Side-chain substitutions in a minibinder against a cherry receptor-like kinase

The target was a putative LRR receptor-like serine/threonine-protein kinase from Prunus yedoensis var. nudiflora.

Target sequence (possibly a single domain): MEFLGIVCGHQHKRVTVLDLQSRQLKGRLSPHIGNLSFVRTLHLQNNSFSSNIPQEIGHLFRLRKLDLGNSFFSGDIPVNISLCSSLEYLGLVGNNLSGKLPAEIGSLSMLQVLYARTI

Starting minibinder sequence: MSRERRERIRVMGAFIREADREGADWDDADEIISDFRSWLRERGRDISEAVALEHMEAFLLSALLPEDQ

The two are predicted to dock like this:
Amino acid sequence: MEFLGIVCGHQHKRVTVLDLQSRQLKGRLSPHIGNLSFVRTLHLQNNSFSSNIPQEIGHLFRLRKLDLGNSFFSGDIPVNISLCSSLEYLGLVGNNLSGKLPAEIGSLSMLQVLYARTI
Amino acid sequence: MSRERRERIRVMGAFIREADREGADWDDADEIISDFRSWLRERGRDISEAVALEHMEAFLLSALLPEDQ
């Protein structure tokens, strides 16, 4: 269970909170991330992820907090983030994202913090 | 990746997909693991909490660290 303790932090067995910030992760964030539909908090900031943010992030319909900041994500912000209707926090700064913030983000009625300064 | 680990991932995935279709509302892992064990028991399989957590770990790894496949 060491992996679960590392990923879930000090709140053991809290798999709905996945904290992988500052873990020197690199490469592509897998579309399989969308299989983790039970996740409410996904902290992936301060890593070296590259390539696109997968559209499958929108499958995480319970997600409340998503932080992808300070990596090397590129391409467009996926429109499917708007499917995360419970989202309260979205952090995207410090990446190489292109295009404009999708208008669909306006449909996220629970969003209290949007940190996407320079898209 | 071993055949056993692939089966753990497949089994947990099937449970999660069915639970989502049924509107499961979980706050923590204890609830997910309890429901998973019950789901398996209904299917003739009785596993310990430790074994159930091994299924969840394999599932998480497959989604978060695909290079370990």

All structures and effects on binding were computed rather than measured.

1. Our calculations indicated that E57Q/L64I, in helix 3, disfavored complex formation relative to the starting design, the initial baseline. Gln57 still rested against target Phe3. Ile64 kept the leucine's contacts with target Leu18 and Leu20 but lost Ile33 and Leu36, suggesting a poorer fit for a β-branched side chain, although neither substitution was tested alone.

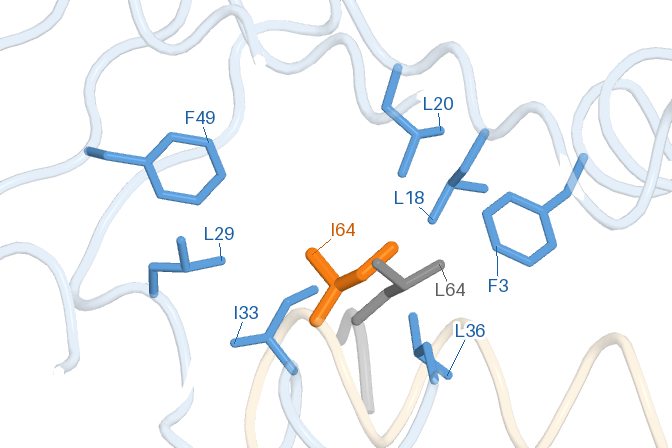
L64I near target Leu18, Leu20, Ile33 and Leu36, with the old side chain in gray, the new one in orange and target residues in blue. The close-ups each come from a single predicted structure, whose polar contacts are dashed; only those that persist from model to model count as bonds in the text.

2. The predicted affinity of the E49A candidate came out behind that of the baseline. Neither side chain at this helix 3 position touched the target consistently. Binder Leu53 lost target Leu4 and binder Leu60 lost target Leu18, but the contacts did not reveal why.

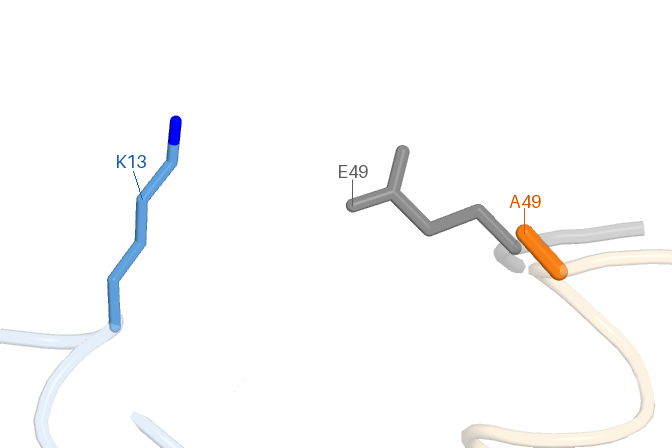
E49A beside target Lys13.

3. After F59L, the binder was predicted to hold the target far more loosely than the baseline did. Phe59, in helix 3, had lain against target Asn35, Leu36 and Phe38, whereas the candidate could not be placed reliably. Leucine, though hydrophobic, probably could not replace the broad aromatic face.

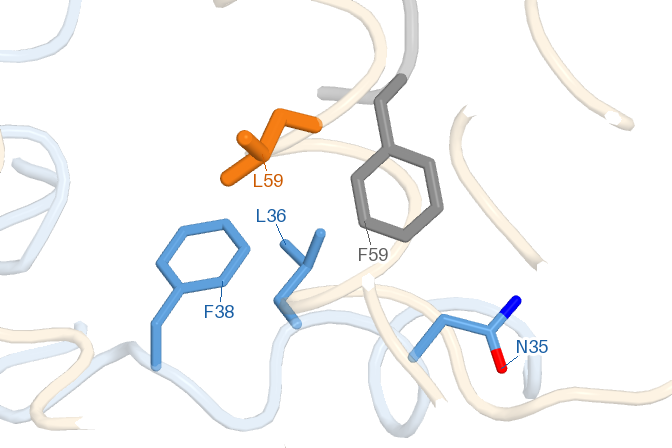
F59L overlaid on the baseline complex, with target Asn35, Leu36 and Phe38.

4. Calculations showed that M56R/L61K strongly disfavored complex formation. In helix 3, Met56 had contacted target Val15 and Phe38, and Leu61 had met target Phe3. No dependable binding mode remained, plausibly because charged groups now faced nonpolar surfaces.

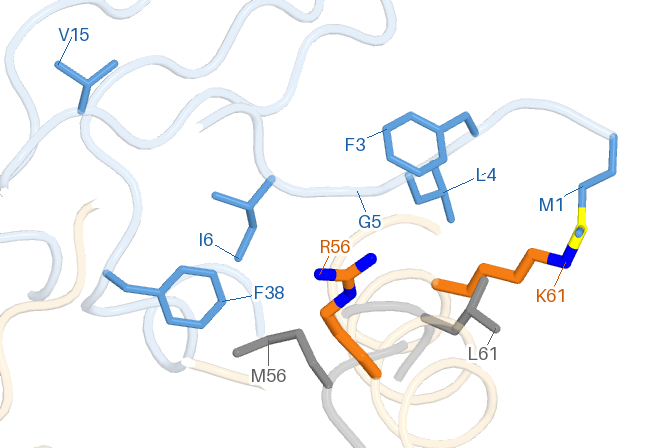
M56R/L61K near target Phe3, Val15 and Phe38.

5. Set against the baseline, A63M fell behind in computed affinity. Methionine preserved this helix 3 position's contacts with target His32 and Leu36, adding Asn35 and a backbone hydrogen bond to Ile33. However, binder Ala24 and Asp25 lost their polar links to target Arg62 and Arg40, so the bulkier side chain may have unsettled the distant loop.

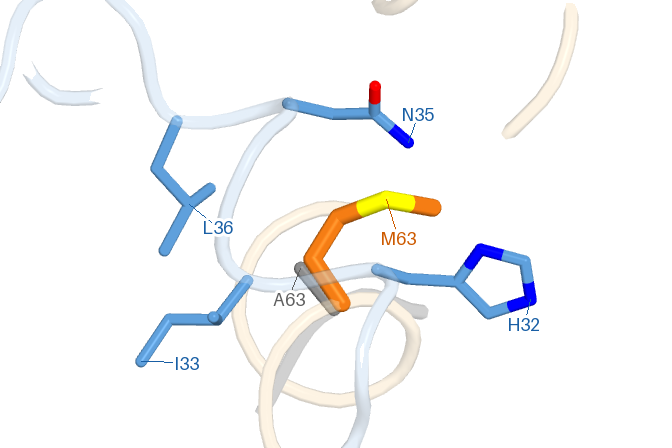
A63M among target His32, Ile33, Asn35 and Leu36.

6. With L53M/F59E in helix 3, the modelled grip on the target was much looser than the baseline's. Leu53 had touched target Met1 and Leu4, and Phe59 had covered target Leu36 and Phe38. The candidate had no well-defined placement. A carboxylate on that nonpolar patch was a likely cause, although L53M may have contributed.

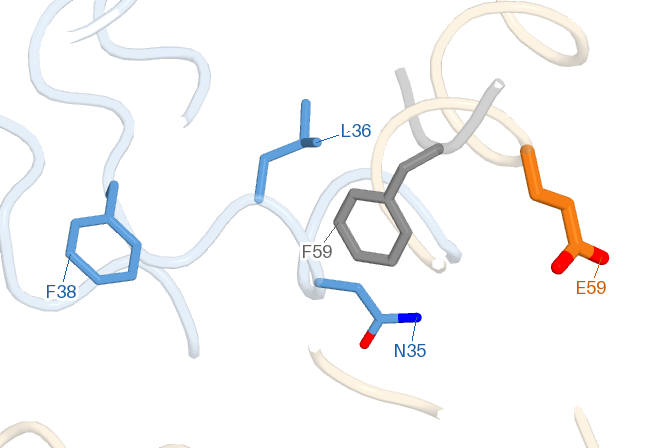
F59E with target Asn35, Leu36 and Phe38.

7. By our calculations, E57L/L64D greatly disfavored association. In helix 3, Glu57 had adjoined target Phe3, while Leu64 had nestled among target Leu18, Leu20, Ile33 and Leu36. No credible complex emerged, consistent with the cost of burying aspartate, though its effect was not isolated.

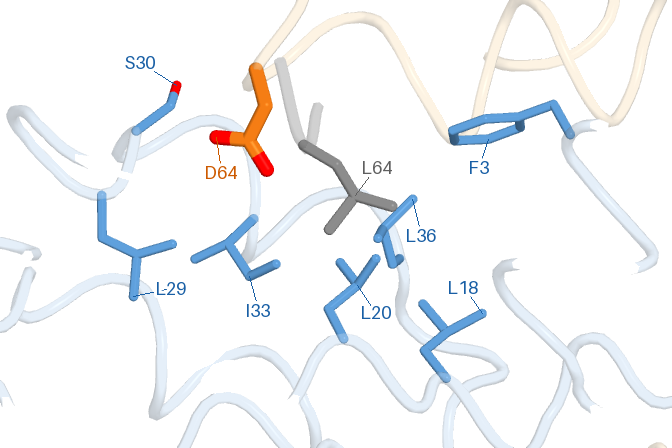
L64D overlaid on the baseline complex, with target Leu18, Leu20, Ile33 and Leu36.

8. The D27T candidate trailed the baseline in predicted affinity. Asp27, in the loop after helix 1, had formed a salt bridge with target Arg40 and a backbone hydrogen bond to target Thr16. Neutral threonine only grazed both, and binder Ala29 lost its backbone bond to target Lys13, suggesting a less securely anchored loop.

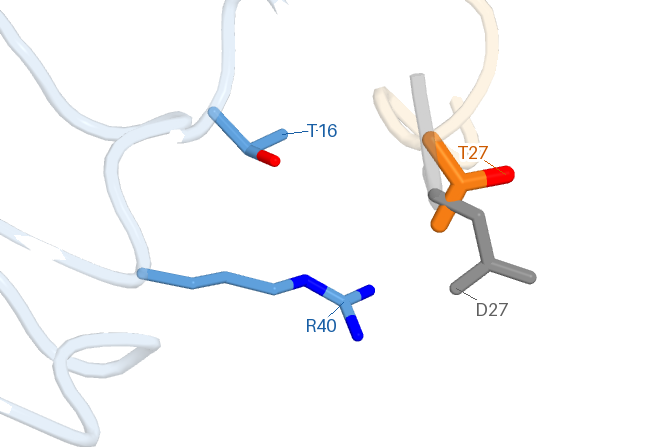
D27T beside target Thr16 and Arg40.

9. After L53V, the binder was expected to hold on more loosely than the baseline. The shorter helix 3 side chain exchanged target Met1 and Leu4 for Cys8, and binder Glu57 parted from target Phe3. Leucine's reach apparently suited this site better.

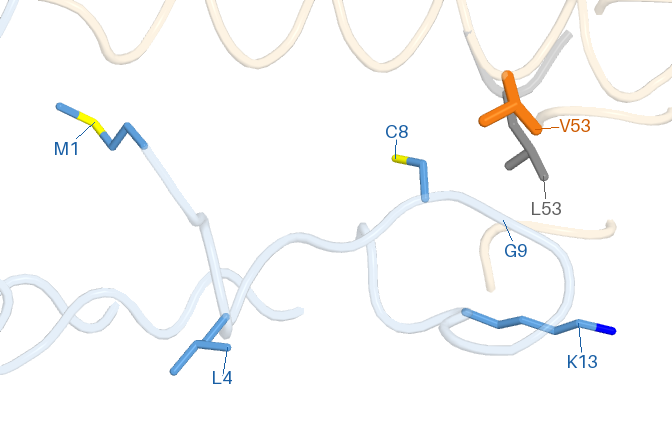
L53V near target Met1, Leu4 and Cys8.

10. Our calculations indicated that L65S disfavored complex formation. Leu65, just beyond helix 3, had leaned on target Phe3 and Leu25, whereas small, polar serine merely brushed target Phe3 and Ser30. Binder Leu53, Glu57 and Leu60 also lost contacts, so Leu65 may have helped seat the helix.

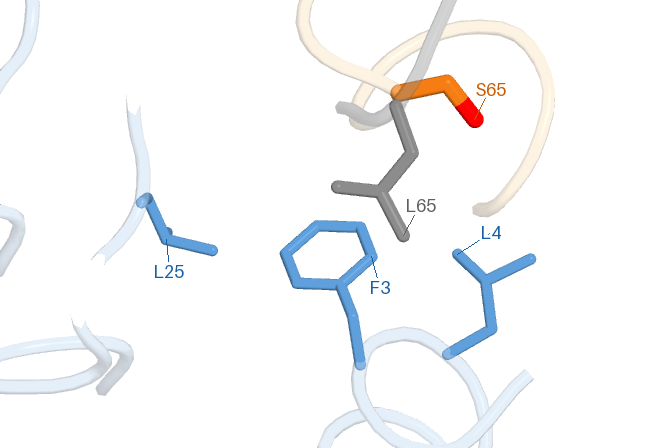
L65S with target Phe3, Leu4 and Leu25.

11. The computed affinity of A29K/P66E came out ahead, and this candidate became the baseline. In the loop after helix 1, Lys29 gave up alanine's contacts with target Lys13 and Val15. In the tail, Glu66 replaced proline's contact with target Ser30 by a salt bridge to target Arg28. That charge pair may have outweighed the losses, including the bridge from binder Asp27 to target Arg40, but neither substitution was tested separately.

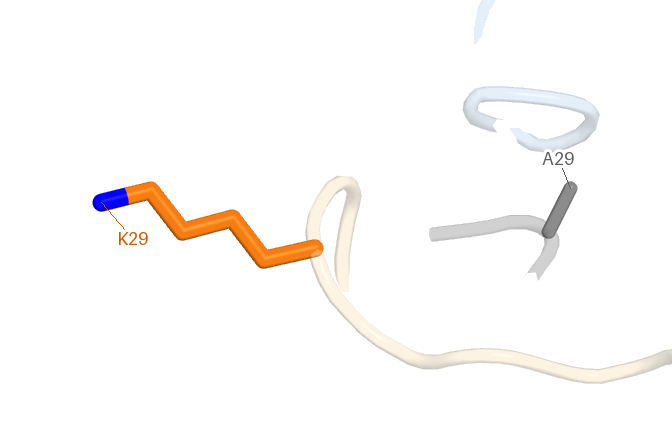
A29K in superimposed binders, with no target residue close enough to be drawn.

12. After L60T, the binder was predicted to hold on far more loosely than the new baseline. Leu60, in helix 3, had spanned target Phe3, Leu18, Leu36 and Phe38. The smaller, more polar threonine reached neither aromatic ring, and binder Leu53 and Met56 also lost contacts, suggesting an underfilled hydrophobic core.

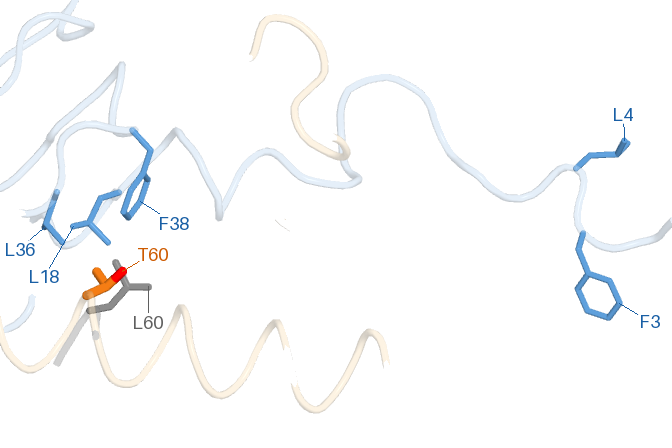
L60T among target Phe3, Leu18, Leu36 and Phe38.

13. In the calculations, M56F/A63Y strongly disfavored complex formation. Met56 had fitted against target Val15 and Phe38, and Ala63 against target His32 and Leu36. With both helix 3 positions aromatic, no reliable arrangement was found, perhaps because one or both rings crowded the interface.

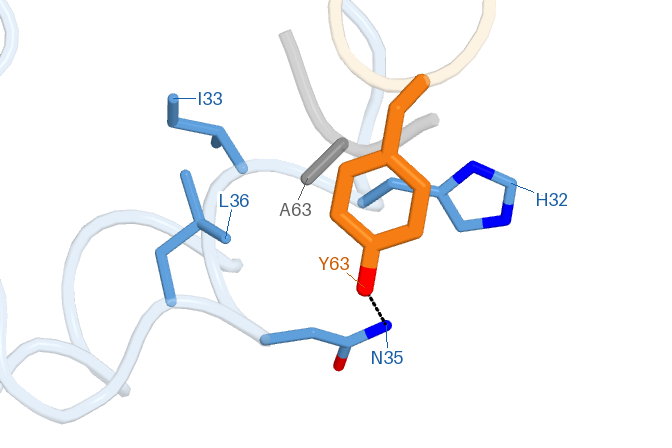
A63Y near target His32, Ile33, Asn35 and Leu36.

14. Compared with the baseline, L61F/L65I came out behind in predicted affinity. Phe61 kept its helix 3 contact with target Phe3, while Ile65, in the tail, traded glancing contacts with target Phe3 and Leu25 for Phe49. New backbone hydrogen bonds formed nearby, but apparently did not compensate for binder Leu53 leaving target Met1 and Leu4, and binder Leu64 leaving target Leu36.

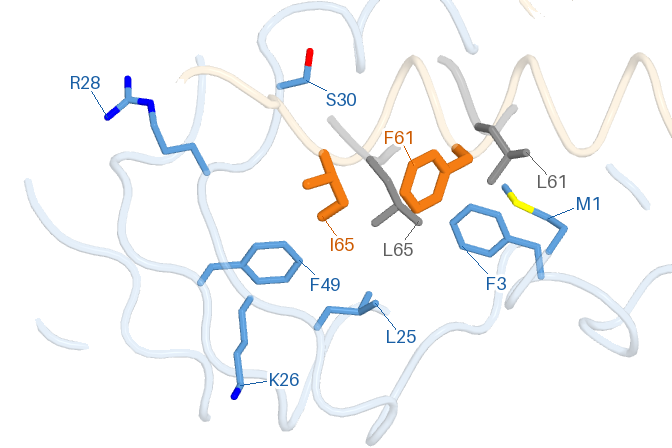
L61F/L65I with target Phe3, Leu25 and Phe49.

15. After I32V, the binder was predicted to hold the target far more tightly, and the substitution joined the baseline. In helix 2, Val32 retained isoleucine's contact with target Phe38 and added target Val15. Binder Asp27 gained packing and a salt bridge with target Arg62, plus a backbone hydrogen bond to target Arg64. Trimming the side chain may have let the neighboring loop settle against these arginines.

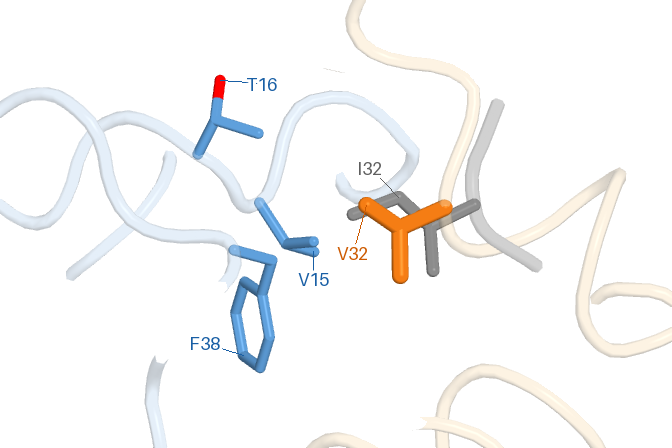
I32V beside target Val15, Thr16 and Phe38.

16. Our calculations indicated that L60Y greatly disfavored association. Tyrosine kept leucine's partners, reached target Ile6 and hydrogen-bonded to the backbone of target Val15. Yet binder Asp27 lost target Arg62 and exchanged its backbone bond to target Arg64 for a salt bridge. Accommodating the larger ring may therefore have disturbed the loop.

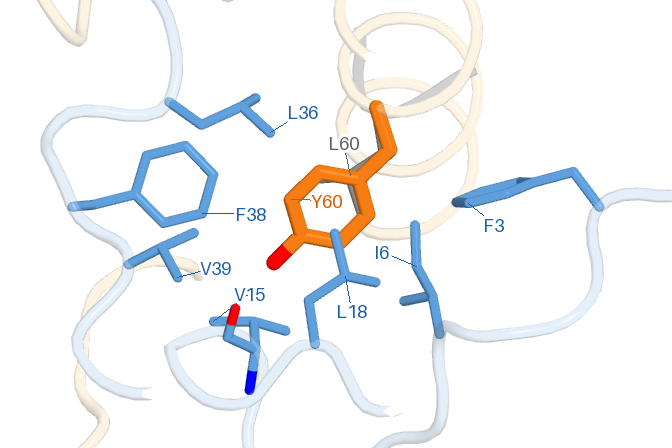
L60Y among target Phe3, Ile6, Val15, Leu18, Leu36 and Phe38.

17. The modelled affinity of K29R fell far behind the baseline's. Lys29 had only skimmed target Arg40, and arginine found no lasting partner, so local contacts explained little. In the same binder loop, Asp27 lost packing with target Arg62 and its backbone bond to target Arg64, while binder Asp28 lost its salt bridge to that same Arg64.

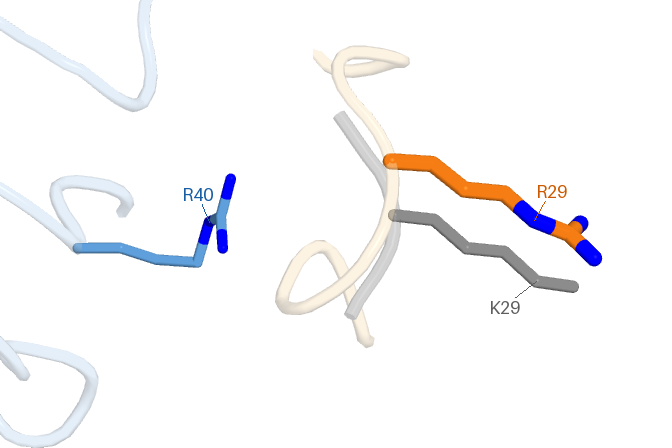
K29R near target Arg40.

18. With L53A, the binder's expected hold was much looser than the baseline's. Leu53 had contacted target Leu4 and His12, but alanine engaged nothing steadily. The binder shifted, and its Trp26 and Asp27 lost backbone bonds to target Arg40 as other loop contacts formed. As with valine, shortening this side chain seemed to remove an anchor.

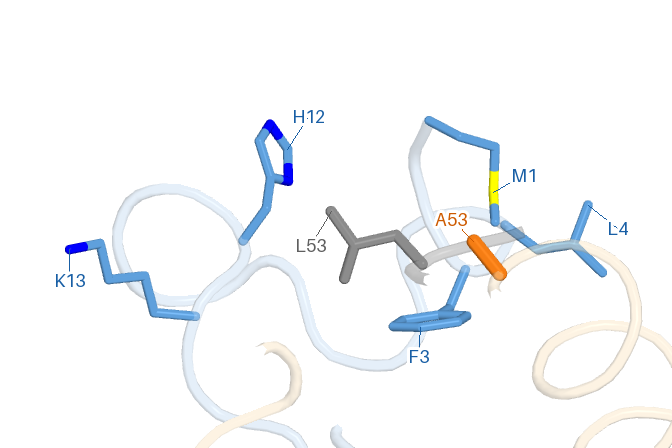
L53A with target Leu4, His12 and Lys13.

19. Calculations indicated that D20G/L60Q strongly disfavored complex formation. Asp20, in helix 1, had hydrogen-bonded to target Ser37, touched target Phe61 and paired with target Arg62. Glycine removed that side chain, while glutamine put a polar amide at Leu60's hydrophobic site. Either change could explain why no trustworthy complex was obtained.

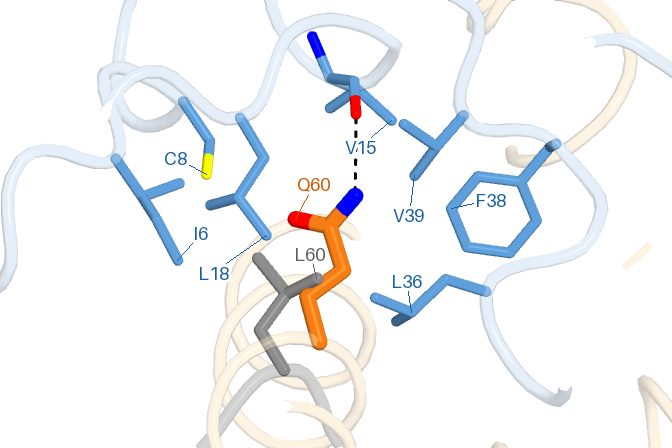
L60Q near target Val15, Leu18, Leu36 and Phe38.

The best design overall carried A29K/I32V/P66E. It was predicted to bind far better than the starting design, with a confidently modelled interface.

Final sequence: MSRERRERIRVMGAFIREADREGADWDDKDEVISDFRSWLRERGRDISEAVALEHMEAFLLSALLEEDQ

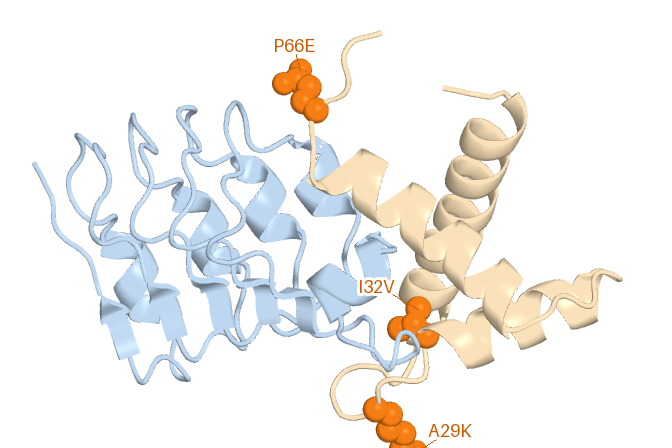
The whole final complex, with the target in pale blue, the binder in pale orange and the A29K/I32V/P66E side chains as orange spheres.

Against this target, the predictions favored a closely fitted hydrophobic face on binder helix 3: aromatic Phe59 against target Leu36 and Phe38, leucines at 53, 60 and 64, flexible Met56 and small Ala63. Binder Leu61 and Leu65 were also worth keeping, although positions 56, 61 and 64 were varied only in pairs. In helix 2, valine was preferred to isoleucine at position 32.

Around that core, the predictions favored acidic binder residues facing target arginines: Asp20 and Asp27 with Arg62, Asp28 with Arg64, and Glu66, introduced together with Lys29, with Arg28. They argued against polar or charged side chains in the core, shorter ones at 53, bulkier ones at 60 or 63, and arginine in place of binder Lys29. Extra local contacts brought no predicted benefit when the binder's acidic loop lost interactions elsewhere.